# Swapping side chains on a nanobody against a HicB antitoxin

The target was a HicB family antitoxin from a type II toxin-antitoxin system of Oscillatoriales, possibly a single domain of it: MVQGDRDIMLTYKGYTGNIEVDTDSRMFHGSVLDVKDVIAYHGSSYEELEQDFRGAIDDYLEYCRELGETLDKSLF

The starting binder was a nanobody: QVQLQESGGGLVQPGGSLRLSCAASGDTRRIYSVGWYRQSPGKQRELVATIRHSGGTNHVYSVKGRFTISRENAKNAWYLQMNSLKPEDTGVYYCHAVALGAGESWGQGTQVTVSS

Backbone model:
């Protein structure tokens, strides 16, 4: 589904996230797939959305390290 | 469990300012992101702004440059500074927190009314 797809997925550091568009708020948003925690991201443009997605994952991984928790990614 | 309590809402004239506060209690050590949402009558609840553990923020287009989300250094309180308020900003504002391993929590909301 990646080539020529309209269901574009974000990928970063082995995580995958969806993209949804809210035309009323002019907002892109989504959440990371296949993790038990809620990792949401938003942006007013695709570029902002992708930056927020990457930032959300970096923050999540750092916070997990700080709490001493095992990274909870179902793909591992 | 994390419990959230909003405060600081009220009636304000267009162009005015308000500062909303969100205080968290319970198992707050696991909070890694907080957001403000709002709901106007007859509409769905919508995101306003978010802030992550690292301090990274996001604001929706309609409030950029007018609203600023921030957190207290002790990490148990968050704020939404709302400047240049418009009638369209009227609604109930909810604090939302996501905590590792505990899911998400919502406050009960605080009313903001922008009217002359």
């Amino acid at each position: 589904m990646v080539q020529g797809d309209r269901d574009i997925m974000l990928t970063y550091k082995g995580y995958t996230g969806n993209i949804e568009v809210d035309t009323d708020s002019r907002m892109f948003h989504g959440s990371v797939l296949d993790v038990k925690d809620v990792i949401a991201y938003h942006g007013s443009s695709y570029e902002e959305l992708e930056q927020d997605f990457r930032g959300a994952i970096d923050d999540y991984l750092e916070y997990c390290r700080e709490l001493g928790e095992t990274l909870d990614k179902s793909l591992f | 469990q994390v419990q959230l309590q909003e405060s600081g809402g009220g009636l304000v004239q267009p162009g005015g300012s308000l500062r909303l506060s969100c205080a968290a209690s319970g198992d707050t050590r696991r909070i890694y992101s907080v957001g403000w949402y709002r709901q106007s009558p007859g509409k769905q609840r919508e995101l306003v702004a978010t802030i992550r553990h690292s301090g990274g923020t996001n604001h929706v287009y309609s409030v950029k440059g007018r609203f600023t989300i921030s957190r207290e250094n002790a990490k148990n309180a968050w704020y939404l500074q709302m400047n240049s308020l418009k009638p369209e900003d009227t609604g109930v504002y909810y604090c939302h927190a996501v905590a590792l391993g505990a899911g998400e929590s919502w406050g009960q909301g605080t009313q903001v009314t922008v009217s002359s």

All structures and outcomes described here were predicted by computation, and none was measured in an experiment. Residues are numbered sequentially along each chain, without an antibody numbering scheme.

The site centred on a target helix carrying acidic D52 and D59, followed by the more hydrophobic Y60, Y63, C64 and L67. Target loops supplied D37 and E69, and strands supplied R26, M27, V38 and H42. The binder's CDR1 and CDR3 loops gathered around the tyrosines, CDR2 faced the acidic stretch, and the framework rested on the strands.

Each variant was made from the baseline, meaning the best design so far, and compared with it. Residues below belong to the binder unless marked as the target's.

## CDR3 and CDR1 around the target's tyrosines

The swap G101R replaced a CDR3 glycine whose backbone hydrogen-bonded to target D37. It was predicted to be helpful and entered the baseline. Arginine kept that bond and added a salt bridge to the same aspartate, although L100 lost its packing on target D37 and Y63. A side chain able to reach the acidic loop probably explained the gain.

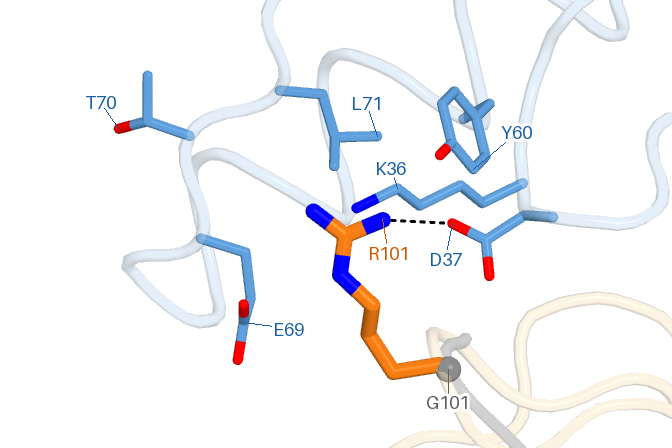
G101R beside target D37, Y60 and E69, with the old side chain in gray, the new one in orange and target residues in blue. These views use one predicted model apiece and draw its polar contacts as dashes; the text counts only contacts that most of the models share.

L100D put aspartate in place of a leucine that lay against target Y60, C64 and E69. The modelled interface deteriorated sharply, and leucine stayed. The variant could not be placed reliably on the target. A charge was probably costly to bury in a hydrophobic patch bordered by acids.

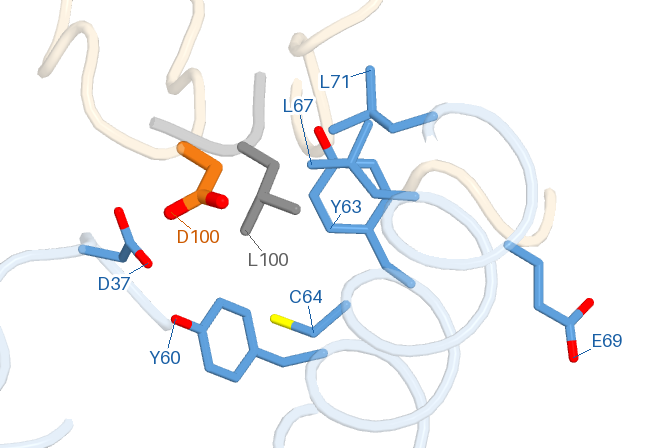
L100D with target D37, Y60, C64 and E69.

The next variant combined R29S, L100Y and E104D. R29 had bonded to target Y63 through its backbone, L100 had touched target Y60, C64 and E69, and E104 had grazed target V38. The set was predicted to be harmful and was dropped. S29 kept the backbone bond, D104 found no lasting partner, and Y100 spread across target D37, Y60, Y63, C64 and L67. The ring may have fitted poorly despite its reach, but no swap could be blamed individually.

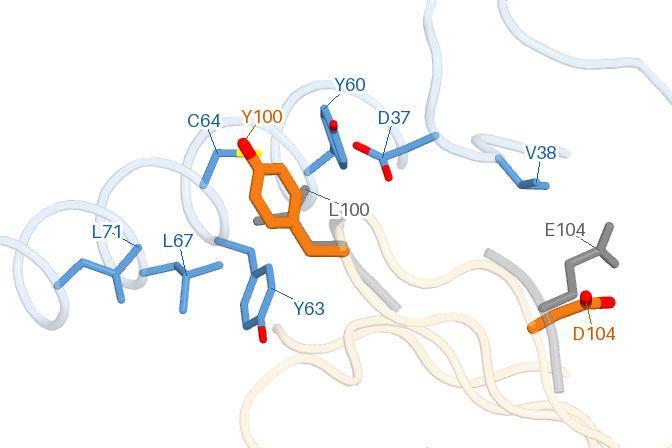
L100Y and E104D with target D37, V38, Y60 and Y63.

In CDR1, I31V shortened a residue whose backbone hydrogen-bonded to target Y63. The modelled interface was essentially unchanged, and the baseline kept isoleucine. Valine made the same bond, suggesting that the missing methyl group mattered little.

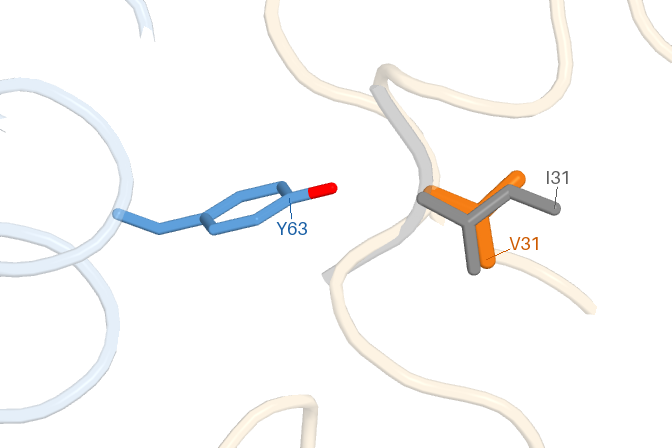
I31V next to target Y63.

A99V, L100F and R101S changed consecutive CDR3 residues. A99 had brushed target D37, L100 had rested on target Y60, C64 and E69, and R101 had held target D37 by backbone bond and salt bridge. The modelled interface deteriorated, so none was retained. V99 made no steady contact, F100 touched the same residues as tyrosine had, and S101 kept only the backbone bond. Elsewhere, Y32 shifted its hydrogen bond from the backbone of target V38 to that of target A56, and R52 lost its bond to target A40. The shorter side chain at 101 or the ring at 100 could have contributed, but their effects were not separable.

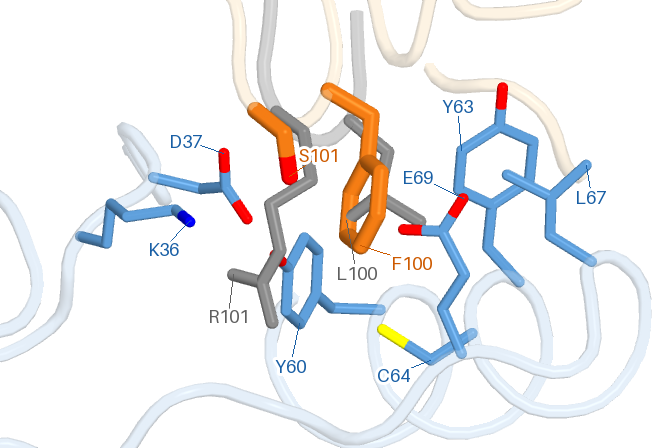
L100F and R101S with target D37, Y60, Y63 and L67.

## Facing the target's acidic residues

R52D reversed the charge of a CDR2 arginine that formed a salt bridge with target D52, bonded to the backbone of target A40, and lay along target A56 and D59. This was predicted to be very harmful, and arginine remained. No dependable binding arrangement emerged. The likely cause was the replacement of attraction with repulsion beside the helix's aspartates.

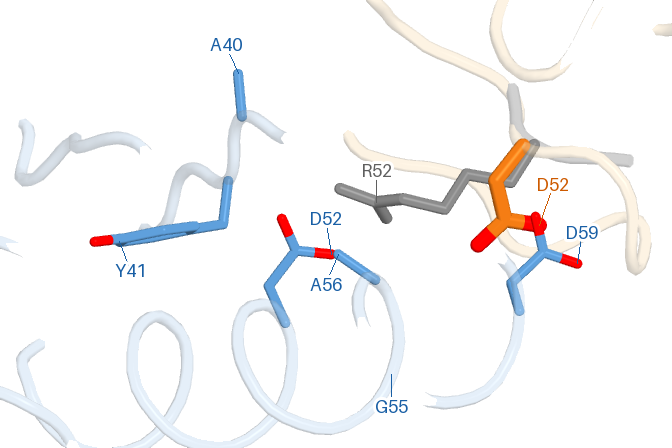
R52D laid onto the earlier design's pose, with target A40, D52, A56 and D59.

R101H exchanged the arginine paired with target D37 for histidine. The swap was predicted to be harmless but offered no clear gain, so R101 stayed. Histidine kept the backbone bond and made a side-chain hydrogen bond to target D37. It also touched target E69 and bonded to the backbone of target T70. These contacts apparently made up for the salt bridge.

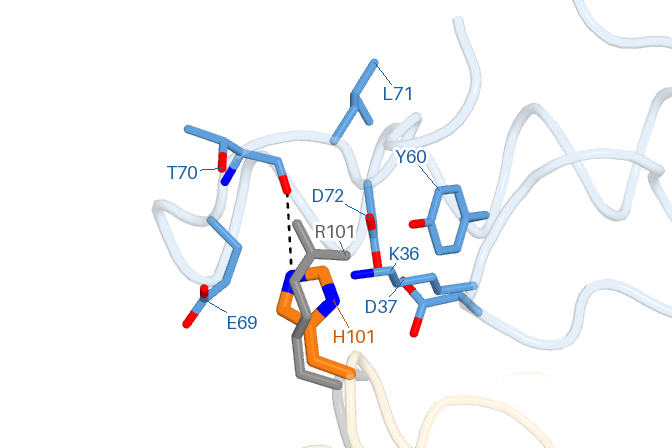
R101H with target D37, E69 and T70.

G56K placed lysine at a CDR2 position that had no consistent contact with the target. The modelled interface improved, and K56 was carried forward. Lysine formed a salt bridge with target D52, while R52 gained one with target D59 and gave up its bond to target A40. L100 also regained contact with target Y63. Extra positive charge seemed to suit this acidic stretch.

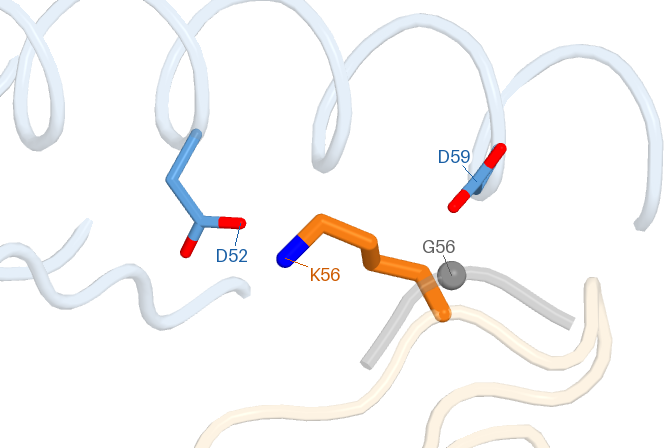
G56K with target D52 and D59.

## The aromatic patch and the strand surface

Y32F removed the hydroxyl from a CDR1 tyrosine that bonded to the backbone of target V38 and leaned on target Y60 and Y63. Predicted to be helpful, it joined the baseline. Phenylalanine lost the hydrogen bond but lay against target D59, Y60 and Y63. Burying a hydroxyl means stripping away its water, and this bond may not have repaid that cost.

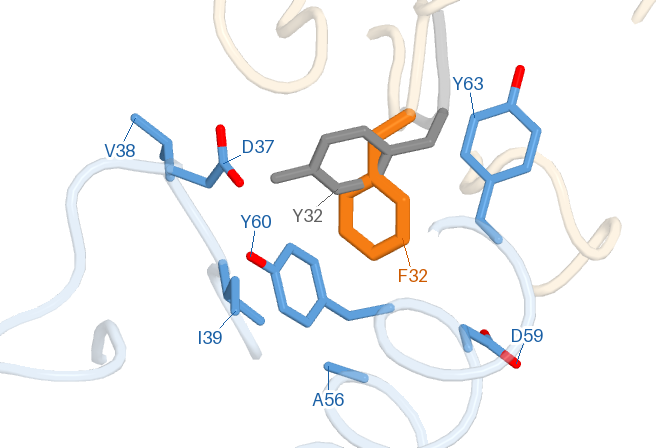
Y32F with target V38, D59, Y60 and Y63.

T28V, T50V and L100I came together. T28 had no regular partner, T50 had skimmed target H42, and L100 had touched target D37, Y60, Y63 and C64. The modelled interface improved, and all three were kept. V28 stayed out of steady contact, V50 settled against target H42, and I100 covered target Y60, Y63, C64 and L67. V60 also reached target S25, while I31 lost its backbone bond to target Y63. Better hydrophobic fit at 50 or 100 was plausible, though neither swap was tested alone.

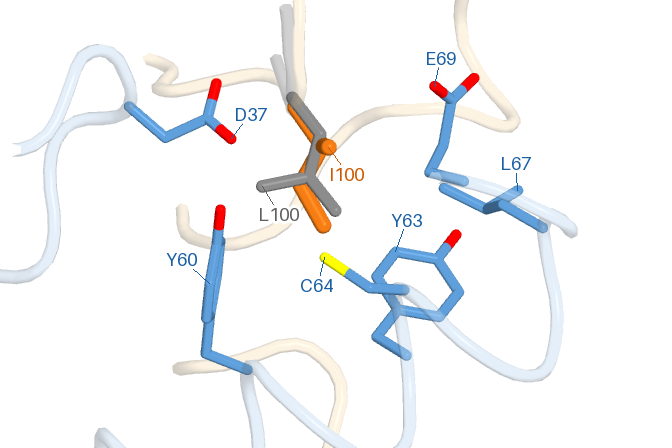
L100I with target Y60, Y63, C64 and L67.

## CDR1 and CDR2 along the helix

R29I replaced the arginine whose backbone bonded to target Y63. The modelled interface held about level, and the baseline was unchanged. Isoleucine preserved the bond and touched target L67, while V50 lost its packing on target H42. These changes may have offset each other, or simply mattered little.

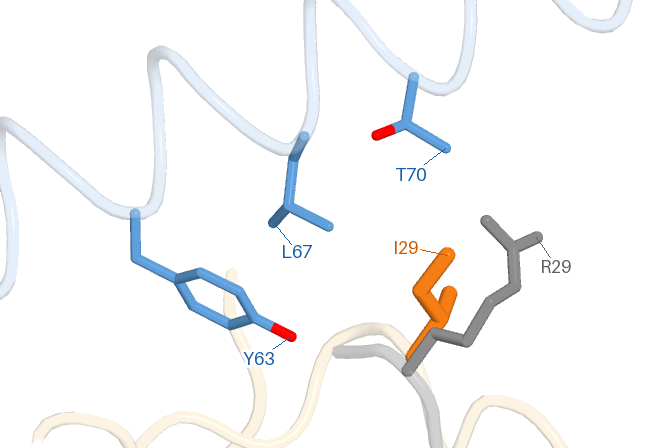
R29I with target Y63, L67 and T70.

Another variant joined R30Y, R52H and H53L. R30 had formed a salt bridge with target E69, R52 had paired with target D52 and D59, and H53 had rested on target Y63. The combination was predicted to be severely harmful and was discarded. Its position on the target was too uncertain to assign contacts. Losing the arginines' charge pairing was a likely cause, but each swap's share remained unknown.

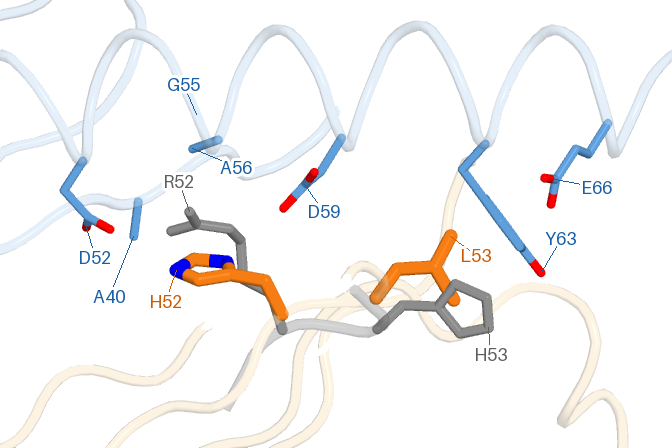
R52H and H53L with target D52, D59, Y63 and E66.

I31A trimmed an isoleucine that by now only grazed target Y63. The modelled interface deteriorated, so I31 was retained. Alanine grazed the same residue, and V50 lost contact with target H42. The direct contacts did not explain the result. Since valine had been tolerated earlier, a branched side chain here may have supported the shape of CDR1.

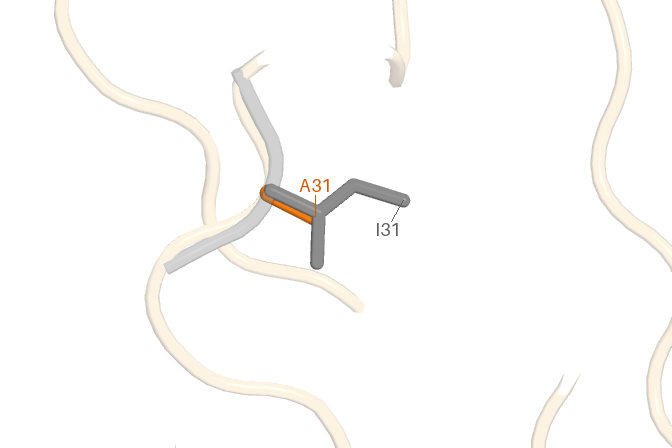
I31A, with no target residue near enough to be drawn.

R29Q introduced glutamine where the backbone bonded to target Y63. This swap was predicted to be harmless, with no advantage, and R29 stayed. The bond persisted, as it had with serine and isoleucine, suggesting that this position worked mainly through its backbone.

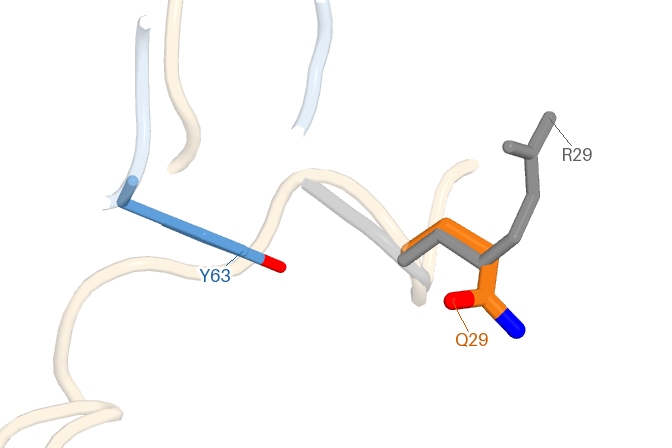
R29Q next to target Y63.

R52E substituted glutamate for the arginine that bridged target D52 and D59 and touched target A56. The modelled interface deteriorated greatly, and the swap was rejected. Glutamate sat near the like charge of target D52. H53 and S54 rearranged around target D59, while V50 and Y61 lost their packing on the target's strands. Lost salt bridges, compounded by repulsion, probably accounted for the decline.

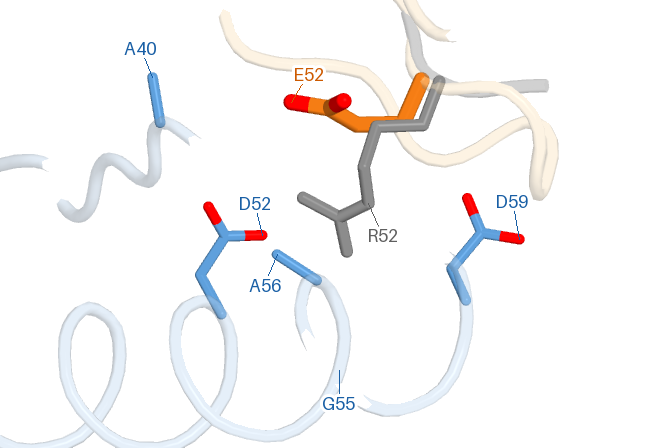
R52E with target D52, A56 and D59.

R52F put a neutral ring in place of the same arginine, the partner of target D52 and D59. It was predicted to be very harmful, leaving the baseline as it was. Phenylalanine made only glancing contact with target A40 and D59. New contacts appeared elsewhere, including N58 with target D52 and R101 with target D72, but V50 and N58 stopped packing against target H42. Because an uncharged residue also fared badly, arginine's own salt bridges seemed to matter, beyond simply avoiding repulsion.

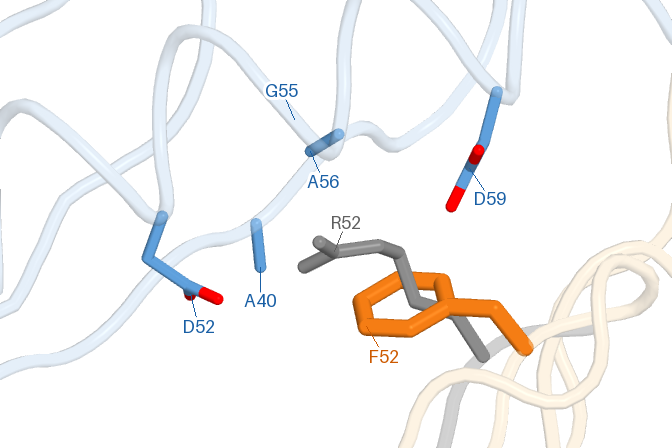
R52F with target A40, D52 and D59.

## The whole interface

The best design overall was: QVQLQESGGGLVQPGGSLRLSCAASGDVRRIFSVGWYRQSPGKQRELVAVIRHSGKTNHVYSVKGRFTISRENAKNAWYLQMNSLKPEDTGVYYCHAVAIRAGESWGQGTQVTVSS

It carried T28V, Y32F, T50V, G56K, L100I and G101R. Its interface was modelled with confidence and was predicted to be far better than that of the starting nanobody.

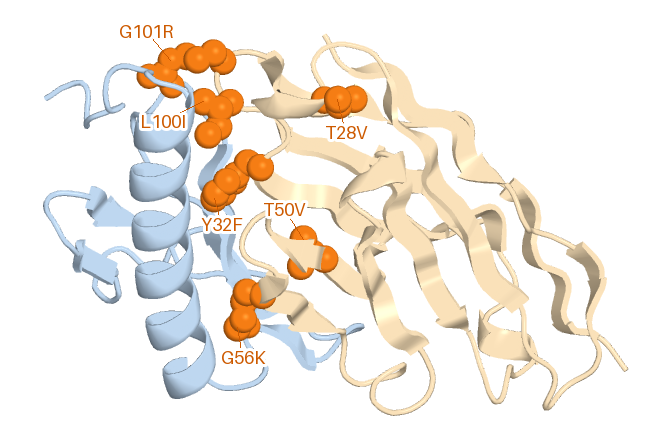
The final complex, with the target in pale blue, the binder in pale orange and side chains that differ from the start as orange spheres.

The predictions favored positive charge opposite the target's acids: arginine at 52 facing target D52 and D59, supported by lysine at 56. At 101 they favored a side chain able to bond with target D37, either arginine or histidine. R30 paired with target E69, though it was never changed alone.

Against target Y60 and its hydrophobic neighbours, they favored phenylalanine at 32 and an aliphatic residue at 100. Isoleucine there and valine at 50, facing target H42, were supported only as part of a combined variant. Position 31 suited isoleucine or valine, while 29 tolerated varied side chains.

The predictions argued against acidic residues or phenylalanine at 52, aspartate at 100 and alanine at 31. Aromatic rings at 100 also looked unpromising, although they were only tried alongside other swaps.